Designing an antibody Fv against a ribosome hibernation-promoting factor

Starting design: VH: DVQLQESGPSLVKPSQTLSLTCSVTGDSISKRYWSWIRKFPGNRLEYMGYVYSNGDTSYNPSLKSRISITRDTSKNQYYLDLNSVTTEDTATYYCANWILRYWGQGTLVTVSA VL: DIVLTQSPATLSVTPGNSVSLSCRASQSIGLSVHWYQQKSHESPRLLIKFARSLLSGIPSRFSGSGSGTDFTLSINSVETEDFGMYFCQQSFIFNKTFGGGTKLEIK

The target is an HPF/YfiA-family ribosome hibernation-promoting factor from Betaproteobacteria, or possibly one domain of it: MMQLDIQTNGFSITEGIRHYTTQRMQFALDRNDGQIIHARVSLADINGPRGGIDKRCQINLALVGQNNIVIEDTEADLYVAIDRASGRCERTLVRRLERLRQHSHDSATIKLADEE

Modelled complex:
């Protein structure tokens, strides 16, 4: 697994939040980390004590040979923001890597057909 | 495909150290977390702890004074040492990744005089 | 530590019928519960992650529900290959803990 960088803005990270974020990201990236250069999770409390939808989770994955995946989710509850952002991150990553496999396979197939 | 395989003695005497090896194939153990779990007679599962490839560990508090989990990235292996065993340590021992998705086949270790 | 209580301990069912297995946590753990199947002489197999997310390759007759403290694994139309032990496991806080298991057996 590549190094996971967790940053916070507007609050101090607790060991519980660090553990939960790490667990979520390990599940999200489990099978697909060979194509990931690094992962950063940025957690923020945007509005403070006013409440509302003010906890943001941003995930940035740097990929080998592709544009980064950037996912952002803002919720009233930080754990919900982490849950939803990491879930979307996993689905986006899987779709991109599957398209890469398909593109590489299709290109090889087309090249063989052209040569015949 | 990641594959994990436990190896080590199947019989250990009380007061000795139980030592097991997990061999990982199909992927590198570098930059990953690796776990040990055991299953007692009667189907109770207990998480024992993990090691990260740089050597950092975290252990089940009930085992903290007796457990050591280490790794050798050049051999693509990681290890369990459980000191001062008693018959209560008789269990099937599993290696697994940190999220417990990929498991070894398990090895039964009996602690008996 | 977070205690996971599974019930019932044993569940007898005729193939074709549907069942639900319960896992209750001693404190709220959000969605941080995972479900495993273990058949005789096999290693545990992850079926469902984060309470509700079915892993790829797991039959759609398996589903999970719940959040907080009460979680359910459901098997719609049980097949003969489904018999075995089922465990819930929490990953909300370290140390990871397992429920005591439910044995699903043929009636």
């Amino acid at each position: 697994m590549m190094q996971l960088d967790i940053q916070t803005n507007g609050f101090s990270i607790t060991e519980g939040i660090r553990h939960y974020t790490t667990q979520r990201m390990q599940f999200a990236l489990d099978r697909n980390d060979g194509q990931i250069i690094h992962a950063r999770v940025s957690l923020a409390d945007i509005n403070g004590p006013r409440g509302g939808i003010d906890k943001r989770c941003q995930i940035n994955l740097a990929l080998v040979g592709q544009n980064n995946i950037v996912i952002e989710d803002t919720e009233a509850d930080l754990y919900v923001a982490i849950d939803r952002a990491s879930g979307r991150c996993e689905r986006t990553l899987v779709r991109r890597l599957e398209r890469l496999r398909q593109h590489s396979h299709d290109s090889a197939t087309i090249k063989l057909a052209d040569e015949e | 495909d990641v594959q994990l395989q436990e190896s080590g003695p199947s019989l250990v005497k009380p007061s000795q150290t139980l030592s097991l090896t997990c061999s990982v194939t199909g992927d590198s153990i570098s930059k990953r977390y690796w776990s040990w779990i055991r299953k007692f007679p009667g189907n109770r599962l207990e998480y024992m702890g993990y090691v990260y490839s740089n050597g950092d560990t975290s252990y089940n508090p009930s085992l903290k004074s007796r457990i050591s989990i280490t790794r050798d990235t050049s051999k693509n292996q990681y290890y369990l040492d459980l000191n001062s065993v008693t018959t209560e340590d008789t269990a099937t021992y599993y290696c697994a990744n940190w999220i417990l998705r990929y498991w070894g086949q398990g090895t039964l270790v009996t602690v008996s005089a | 530590d977070i205690v996971l209580t599974q019930s019932p301990a044993t569940l007898s069912v005729t193939p074709g019928n549907s069942v639900s297995l319960s896992c209750r946590a001693s404190q709220s753990i959000g969605l941080s519960v995972h479900w495993y199947q273990q058949k005789s002489h096999e290693s545990p197999r992850l079926l469902i992650k984060f309470a509700r997310s079915l892993l790829s390759g797991i039959p759609s007759r398996f589903s999970g529900s719940g959040s907080g403290t009460d979680f359910t694994l459901s098997i719609n139309s049980v097949e003969t290959e489904d018999f075995g032990m089922y465990f819930c496991q929490q990953s909300f806080i370290f140390n990871k803990t397992f429920g005591g298991g439910t044995k699903l057996e043929i009636k």

The Fv sits against a largely helical face. Binder residues carry the prefix VH or VL, target residues carry none, and numbering is sequential along each chain. In CDR-H3, VH W98 lies across H19, T22, Q23 and Q26, while VH I99 meets Q26 and F27. VL H34, VL K49 and VL F50 also surround F27. VL S91 hydrogen-bonds to Q23, and VL F92 rests against Y20 and Y79. Salt bridges join VH R32 to D33 and VL K49 to E90.

All structures and binding effects here are computed, not measured. Each design is made from the best so far, called the baseline, and compared with it.

Design 1. The replacements are VH Y33W, VL F92V and VL I93T. VH Y33 grazes Q26, VL F92 lies against Y20 and Y79, and VL I93 brushes H19. Together they yield a binder predicted to be equivalent to the baseline, which stays. The valine gives up the aromatic contacts but makes a backbone hydrogen bond to H19, and VH Y102 gains a hydrogen bond to D30. Gains and losses may cancel.

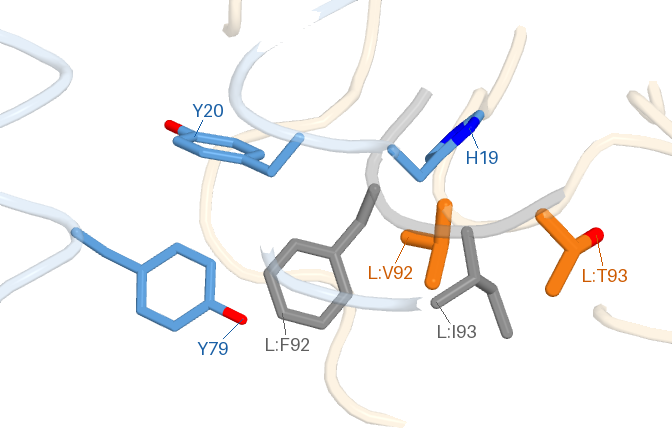
VL F92V and VL I93T near H19, Y20 and Y79, with old side chains gray, new ones orange and target residues blue. In every panel, a dashed line is a polar contact in that particular model; the text follows the consensus of the predictions, so the two can differ.

Design 2. VH R32Y, VH N97R and VH W98A replace an arginine touching M1 and D33, an asparagine with no steady contact, and the tryptophan spanning H19 to Q26. Engagement with the target is predicted to fade sharply, and the baseline stands. No reliable pose emerges, so there are no new contacts to read. The lost charge pair, the lost ring or the added arginine could each contribute.

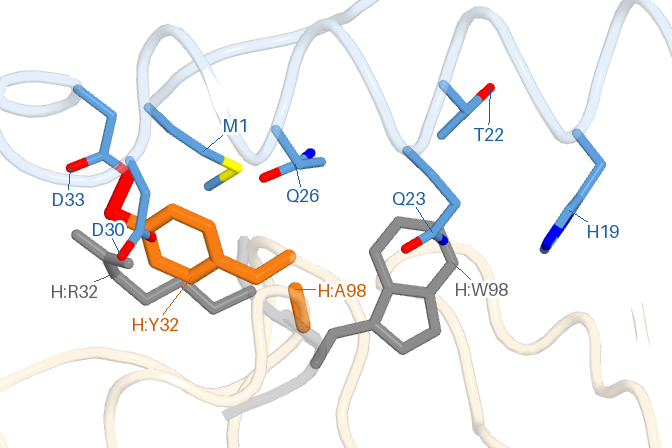
VH R32Y and VH W98A with M1, H19, T22, Q23, Q26 and D33.

Design 3. VL L31I changes a CDR-L1 leucine that only skims R24 and D83. Against the target, this variant is predicted to perform better, and it becomes the baseline. The isoleucine settles against D83. As the sole replacement it earns the credit, perhaps because branching nearer the backbone fits this spot better.

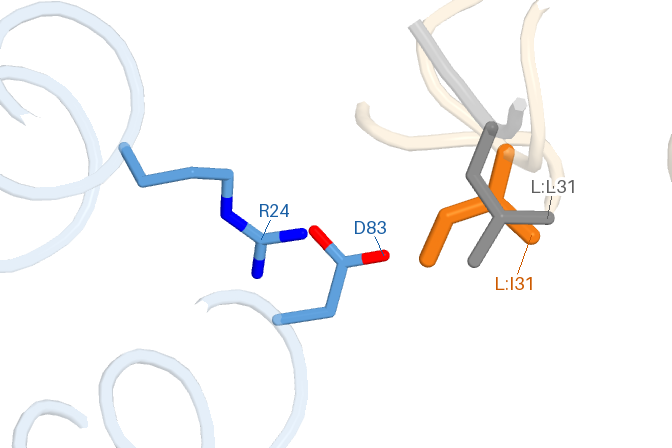
VL L31I beside R24 and D83.

Design 4. Next come VH R32K, VL G30R and VL I31S. VH R32 pairs with D33, VL G30 has no steady contact, and VL I31 touches D83. The set is predicted to make the Fv bind better and is carried forward. The lysine keeps the D33 salt bridge and touches M1, while the new arginine pairs with D77 and lies against Y79. The serine lets go of D83. Reaching an unused acidic residue plausibly outweighs that loss, though no replacement is isolated.

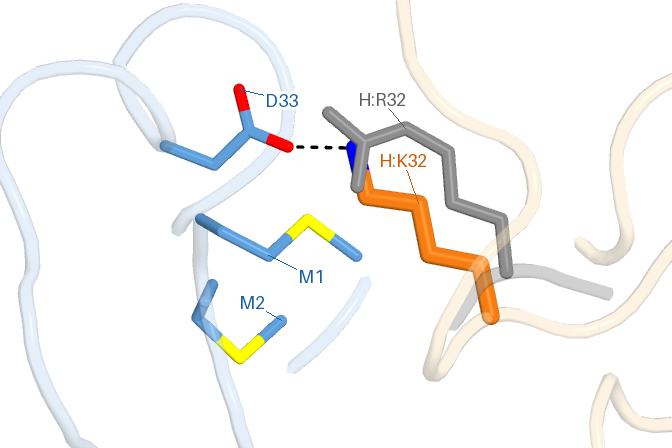
VH R32K near M1, M2 and D33.

Design 5. This design combines VH I99M, VL R30K and VL S91G. VH I99 touches Q26, F27 and D30, VL R30 meets D77 and Y79, and VL S91 hydrogen-bonds to H19 and Q23. The result is a much looser predicted binder, and it is dropped. Methionine keeps the same partners, but lysine loses D77 and glycine retains only backbone hydrogen bonds. Losing the serine's close fit against Q23 may be part of the cost.

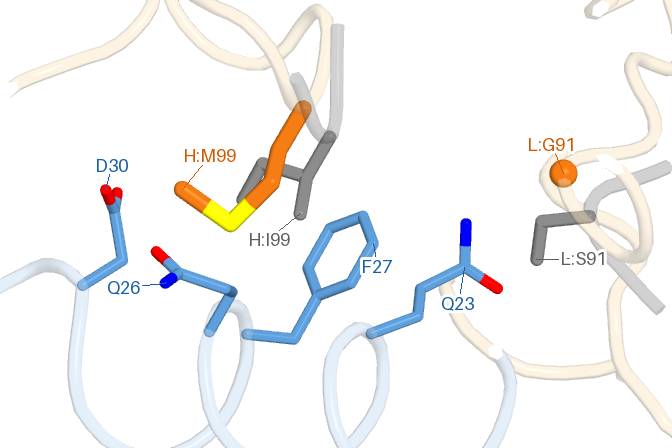
VH I99M and VL S91G with Q23, Q26, F27 and D30.

Design 6. VH R101K alters a CDR-H3 arginine that forms a salt bridge with D30 but also sits against the like-charged R31. Predicted engagement remains steady, so the baseline is kept. Lysine preserves both the salt bridge and the nearness to R31, suggesting that either positive side chain serves.

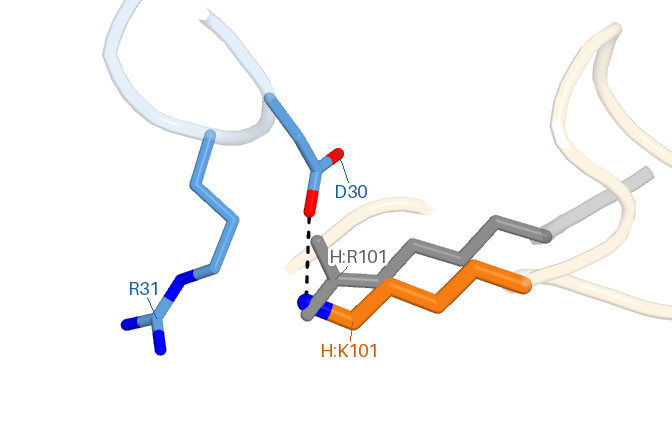
VH R101K beside D30 and R31.

Design 7. VH D27A, VH Y102F and VL S91V replace an aspartate near the like-charged D33, a tyrosine grazing D30 and R31, and the serine bonded to H19 and Q23. The variant is predicted to perform far worse than the baseline and is set aside. Alanine removes the likely repulsion, and phenylalanine still grazes D30. Valine touches Q23 but makes neither of the serine's hydrogen bonds, which makes it the leading suspect.

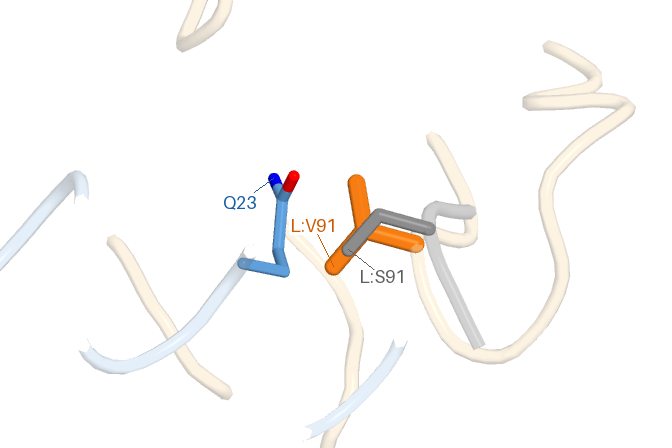
VL S91V next to Q23.

Design 8. VL S32G, VL I93T and VL F94E change light contacts, the first with Y20 and the others with H19. They are predicted to make the Fv bind better, giving a new baseline. VL T93 makes a backbone hydrogen bond to H19, and VL F50 gains Y20, while VH I99 loses D30. The glycine and glutamate hardly touch the target. VL I93T made no such bond in design 1, so the loops may be settling differently in this combination.

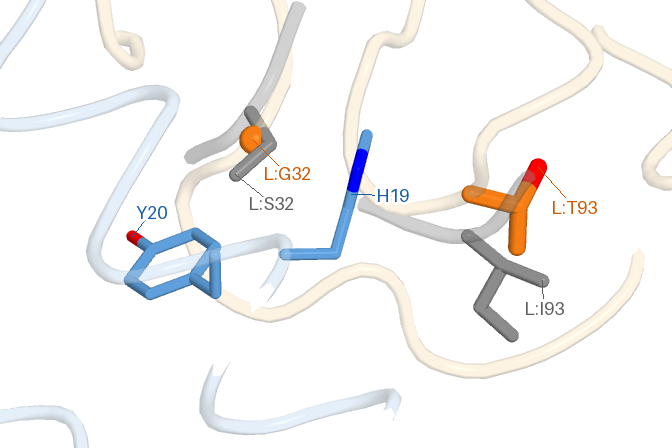
VL I93T and VL S32G near H19 and Y20.

Design 9. The replacements are VH W98F, VH I99L and VL R30K. The tryptophan covers H19, T22, Q23 and Q26, the isoleucine meets Q26 and F27, and the arginine meets D77 and Y79. They yield a looser predicted binder, which is not kept. Phenylalanine holds only Q23, and lysine again misses D77. Leucine adds D30 and VL S31 hydrogen-bonds to D83, apparently without making up the difference.

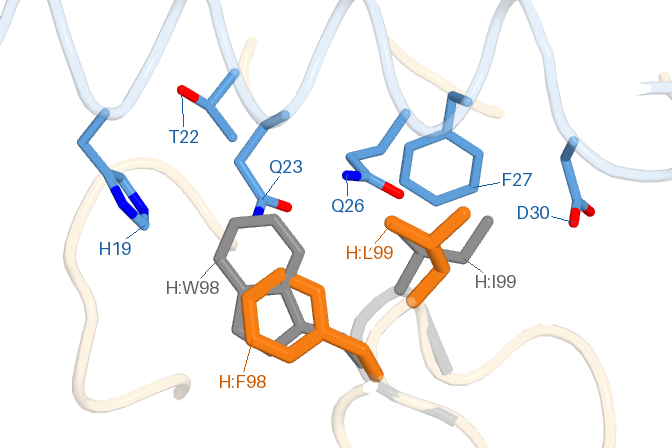
VH I99L and VH W98F with H19, T22, Q23, Q26, F27 and D30.

Design 10. VH W98F and VH I99L return at the same helical patch, now with VH I29V, at a position lacking steady contact. Engagement is predicted to fade, and the baseline holds. Phenylalanine reaches Q23 and Q26 but not H19 or T22, leucine again adds D30, and VH Y102 loses its hydrogen bond to D30. Since VL R30 is intact here, the shared CDR-H3 pair is the likely liability in both designs.

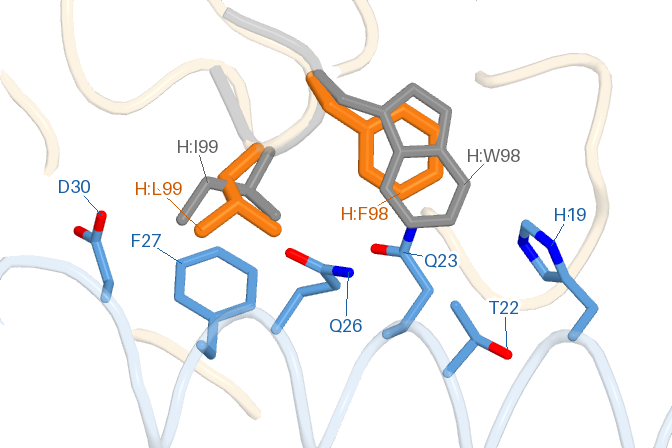
VH W98F and VH I99L along H19, T22, Q23, Q26, F27 and D30.

Design 11. VH Y102H, VL S91I and VL F92L replace the tyrosine now hydrogen-bonded to D30, the serine at H19 and Q23, and the ring against Y20 and Y79. Predicted performance falls far below the baseline, and the design is discarded. Histidine loses D30, isoleucine meets Y20 and Q23 without hydrogen bonds, and leucine merely brushes H19 and Y20. As in design 7, a hydrophobic residue at VL 91 seems ill suited to its polar partners.

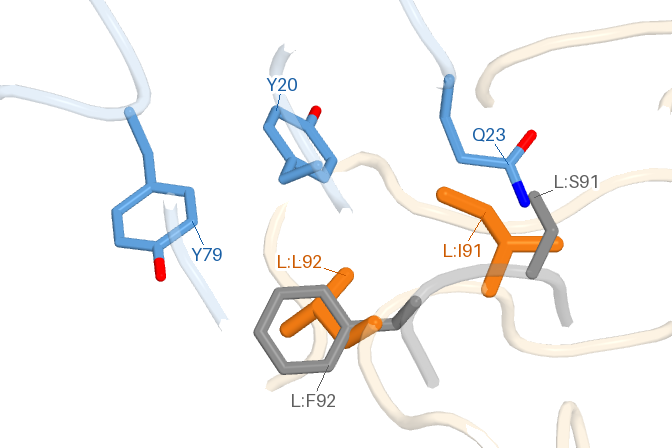
VL S91I and VL F92L near Y20, Q23 and Y79.

Design 12. VH R101K is tried on the current baseline, where the arginine pairs with D30. The Fv is predicted to bind no differently, so the arginine stays. Lysine lies against D30 and keeps the salt bridge, again suggesting that charge matters more than shape here.

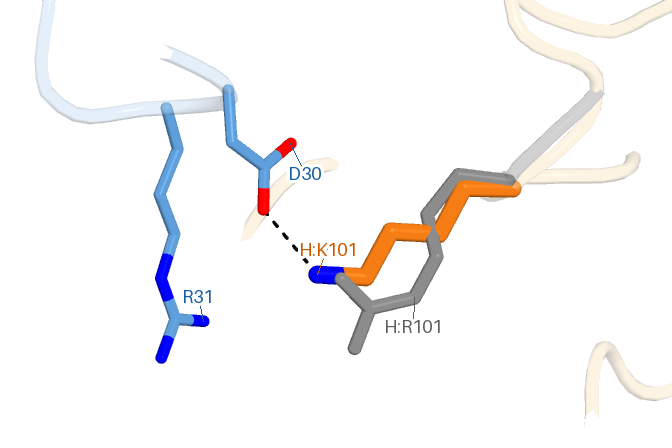
VH R101K with D30 and R31.

Design 13. VH K31L, VH W98N and VL R30H replace a lysine skimming M1 and M2, the broadly contacting tryptophan, and the arginine at D77 and Y79. The predicted binder is equivalent to the baseline, which remains. Asparagine hydrogen-bonds to Q26, histidine keeps only Y79, and leucine lies against M1 with a backbone-to-backbone hydrogen bond. These new bonds may offset the losses. Evidently neither the tryptophan nor the D77 salt bridge is indispensable in the model.

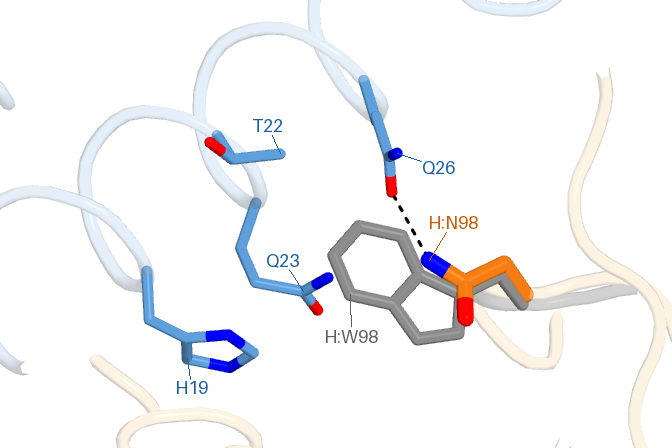
VH W98N near H19, T22, Q23 and Q26.

Design 14. VH I99F, VL F50W and VL S91K all enlarge central residues. VH I99 meets Q26 and F27, VL F50 touches Y20, Q23, R24 and F27, and VL S91 bonds to H19 and Q23. Predicted engagement fades drastically, and none is kept. The model cannot place this Fv with confidence. Crowding around Q23 and F27 is a reasonable guess, but the culprit cannot be singled out.

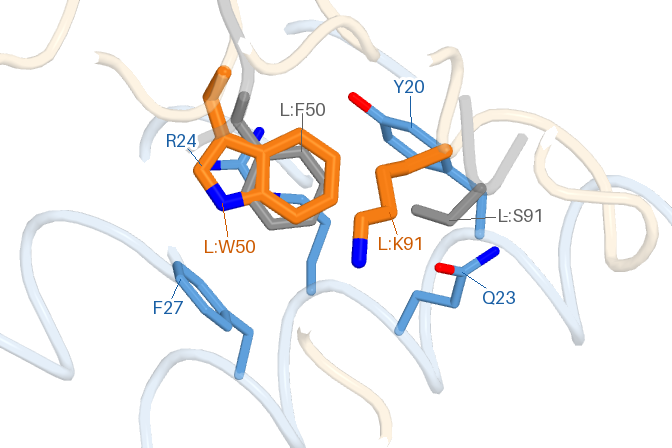
VL F50W and VL S91K with Y20, Q23, R24 and F27.

Design 15. VH D56S changes a CDR-H2 aspartate with no steady target contact. The variant is predicted to perform on par with the baseline and is not adopted. Serine makes no contact either, so the position probably lies too far away to matter.

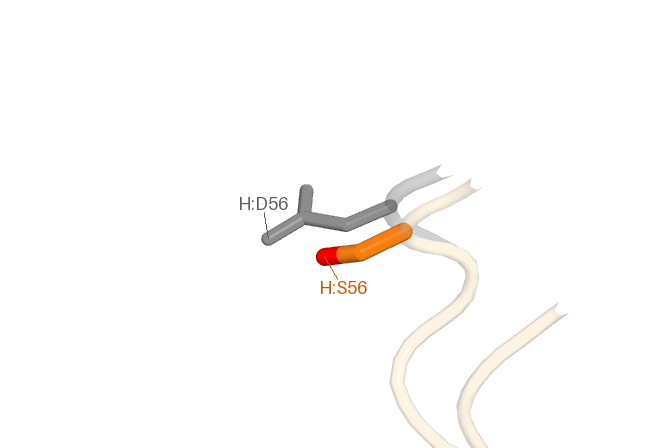
VH D56S, with no target residue close enough to be drawn.

Design 16. VH Y102W, VL F92N and VL T93N replace the tyrosine bonded to D30, the ring against Y20 and Y79, and the threonine whose backbone bonds to H19. They are predicted to make the Fv bind worse and are dropped. The D30 and H19 hydrogen bonds survive, but VL N92 only grazes H19. Losing the aromatic contact may hurt, although design 1 tolerated that loss alongside other gains.

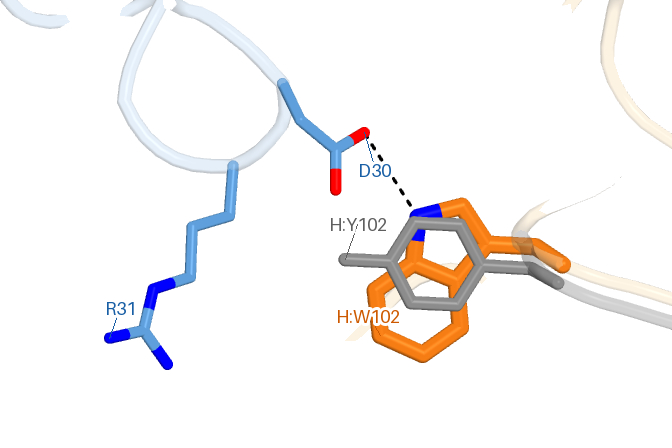
VH Y102W beside D30 and R31.

Design 17. The replacements are VH Y52E, VH R101K and VL K96M. VH Y52 has no steady contact, VH R101 pairs with D30, and VL K96 brushes Q23. They yield a tighter predicted binder, which becomes the baseline. Lysine keeps D30, methionine skims H19 and Q23, and glutamate makes no steady contact. VH I99 regains D30, but VH Y102 loses its hydrogen bond, VL F50 loses Q23, and VL E94 approaches the like-charged E15. These contacts do not explain the gain. VH R101K alone was neutral twice, which points to the other replacements or the combination.

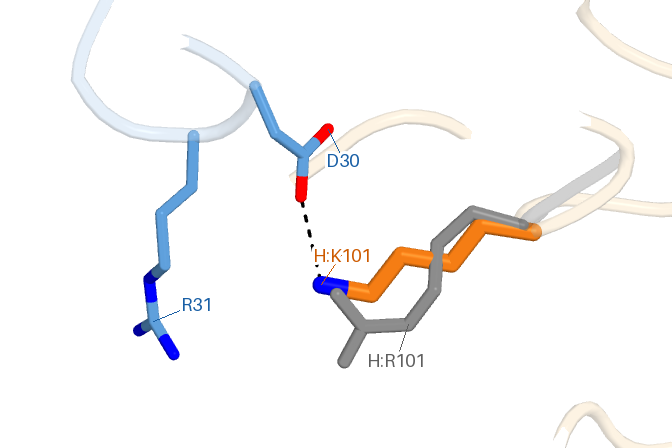
VH R101K next to D30 and R31.

Design 17 is the overall best and is predicted to bind far better than the start, with a confidently modelled interface. It carries VH R32K, Y52E and R101K, and VL G30R, L31S, S32G, I93T, F94E and K96M.

Final design: VH: DVQLQESGPSLVKPSQTLSLTCSVTGDSISKKYWSWIRKFPGNRLEYMGYVESNGDTSYNPSLKSRISITRDTSKNQYYLDLNSVTTEDTATYYCANWILKYWGQGTLVTVSA VL: DIVLTQSPATLSVTPGNSVSLSCRASQSIRSGVHWYQQKSHESPRLLIKFARSLLSGIPSRFSGSGSGTDFTLSINSVETEDFGMYFCQQSFTENMTFGGGTKLEIK

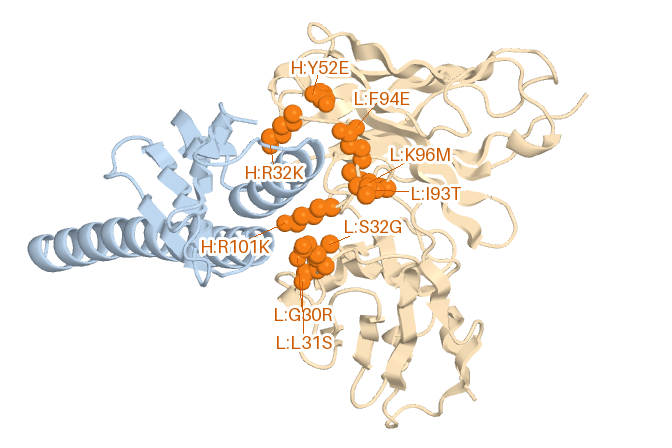
The final complex, with the target pale blue, the binder pale orange and side chains that differ from the start as orange spheres.

The predictions favor a close fit along the helical face from H19 to D30. Tryptophan at VH 98 covers it broadly, though asparagine is tolerated in one combination. VH I99, VL H34, VL K49 and VL F50 enclose F27, and the ring of VL F92 suits Y20 and Y79. At VL 91 the preference is for serine, small and able to hydrogen-bond to Q23. Every design that replaces it fares far worse, although always with other changes present.

Around this core, the predictions favor positive side chains facing the target's acidic residues: lysine at VH 32 for D33, lysine or arginine at VH 101 for D30, and lysine at VL 49 for E90. At VL 30, arginine reaches D77 where lysine and histidine do not. They argue against enlarging several central residues at once, pairing VH W98F with VH I99L, and putting glycine or a hydrophobic or long side chain at VL 91.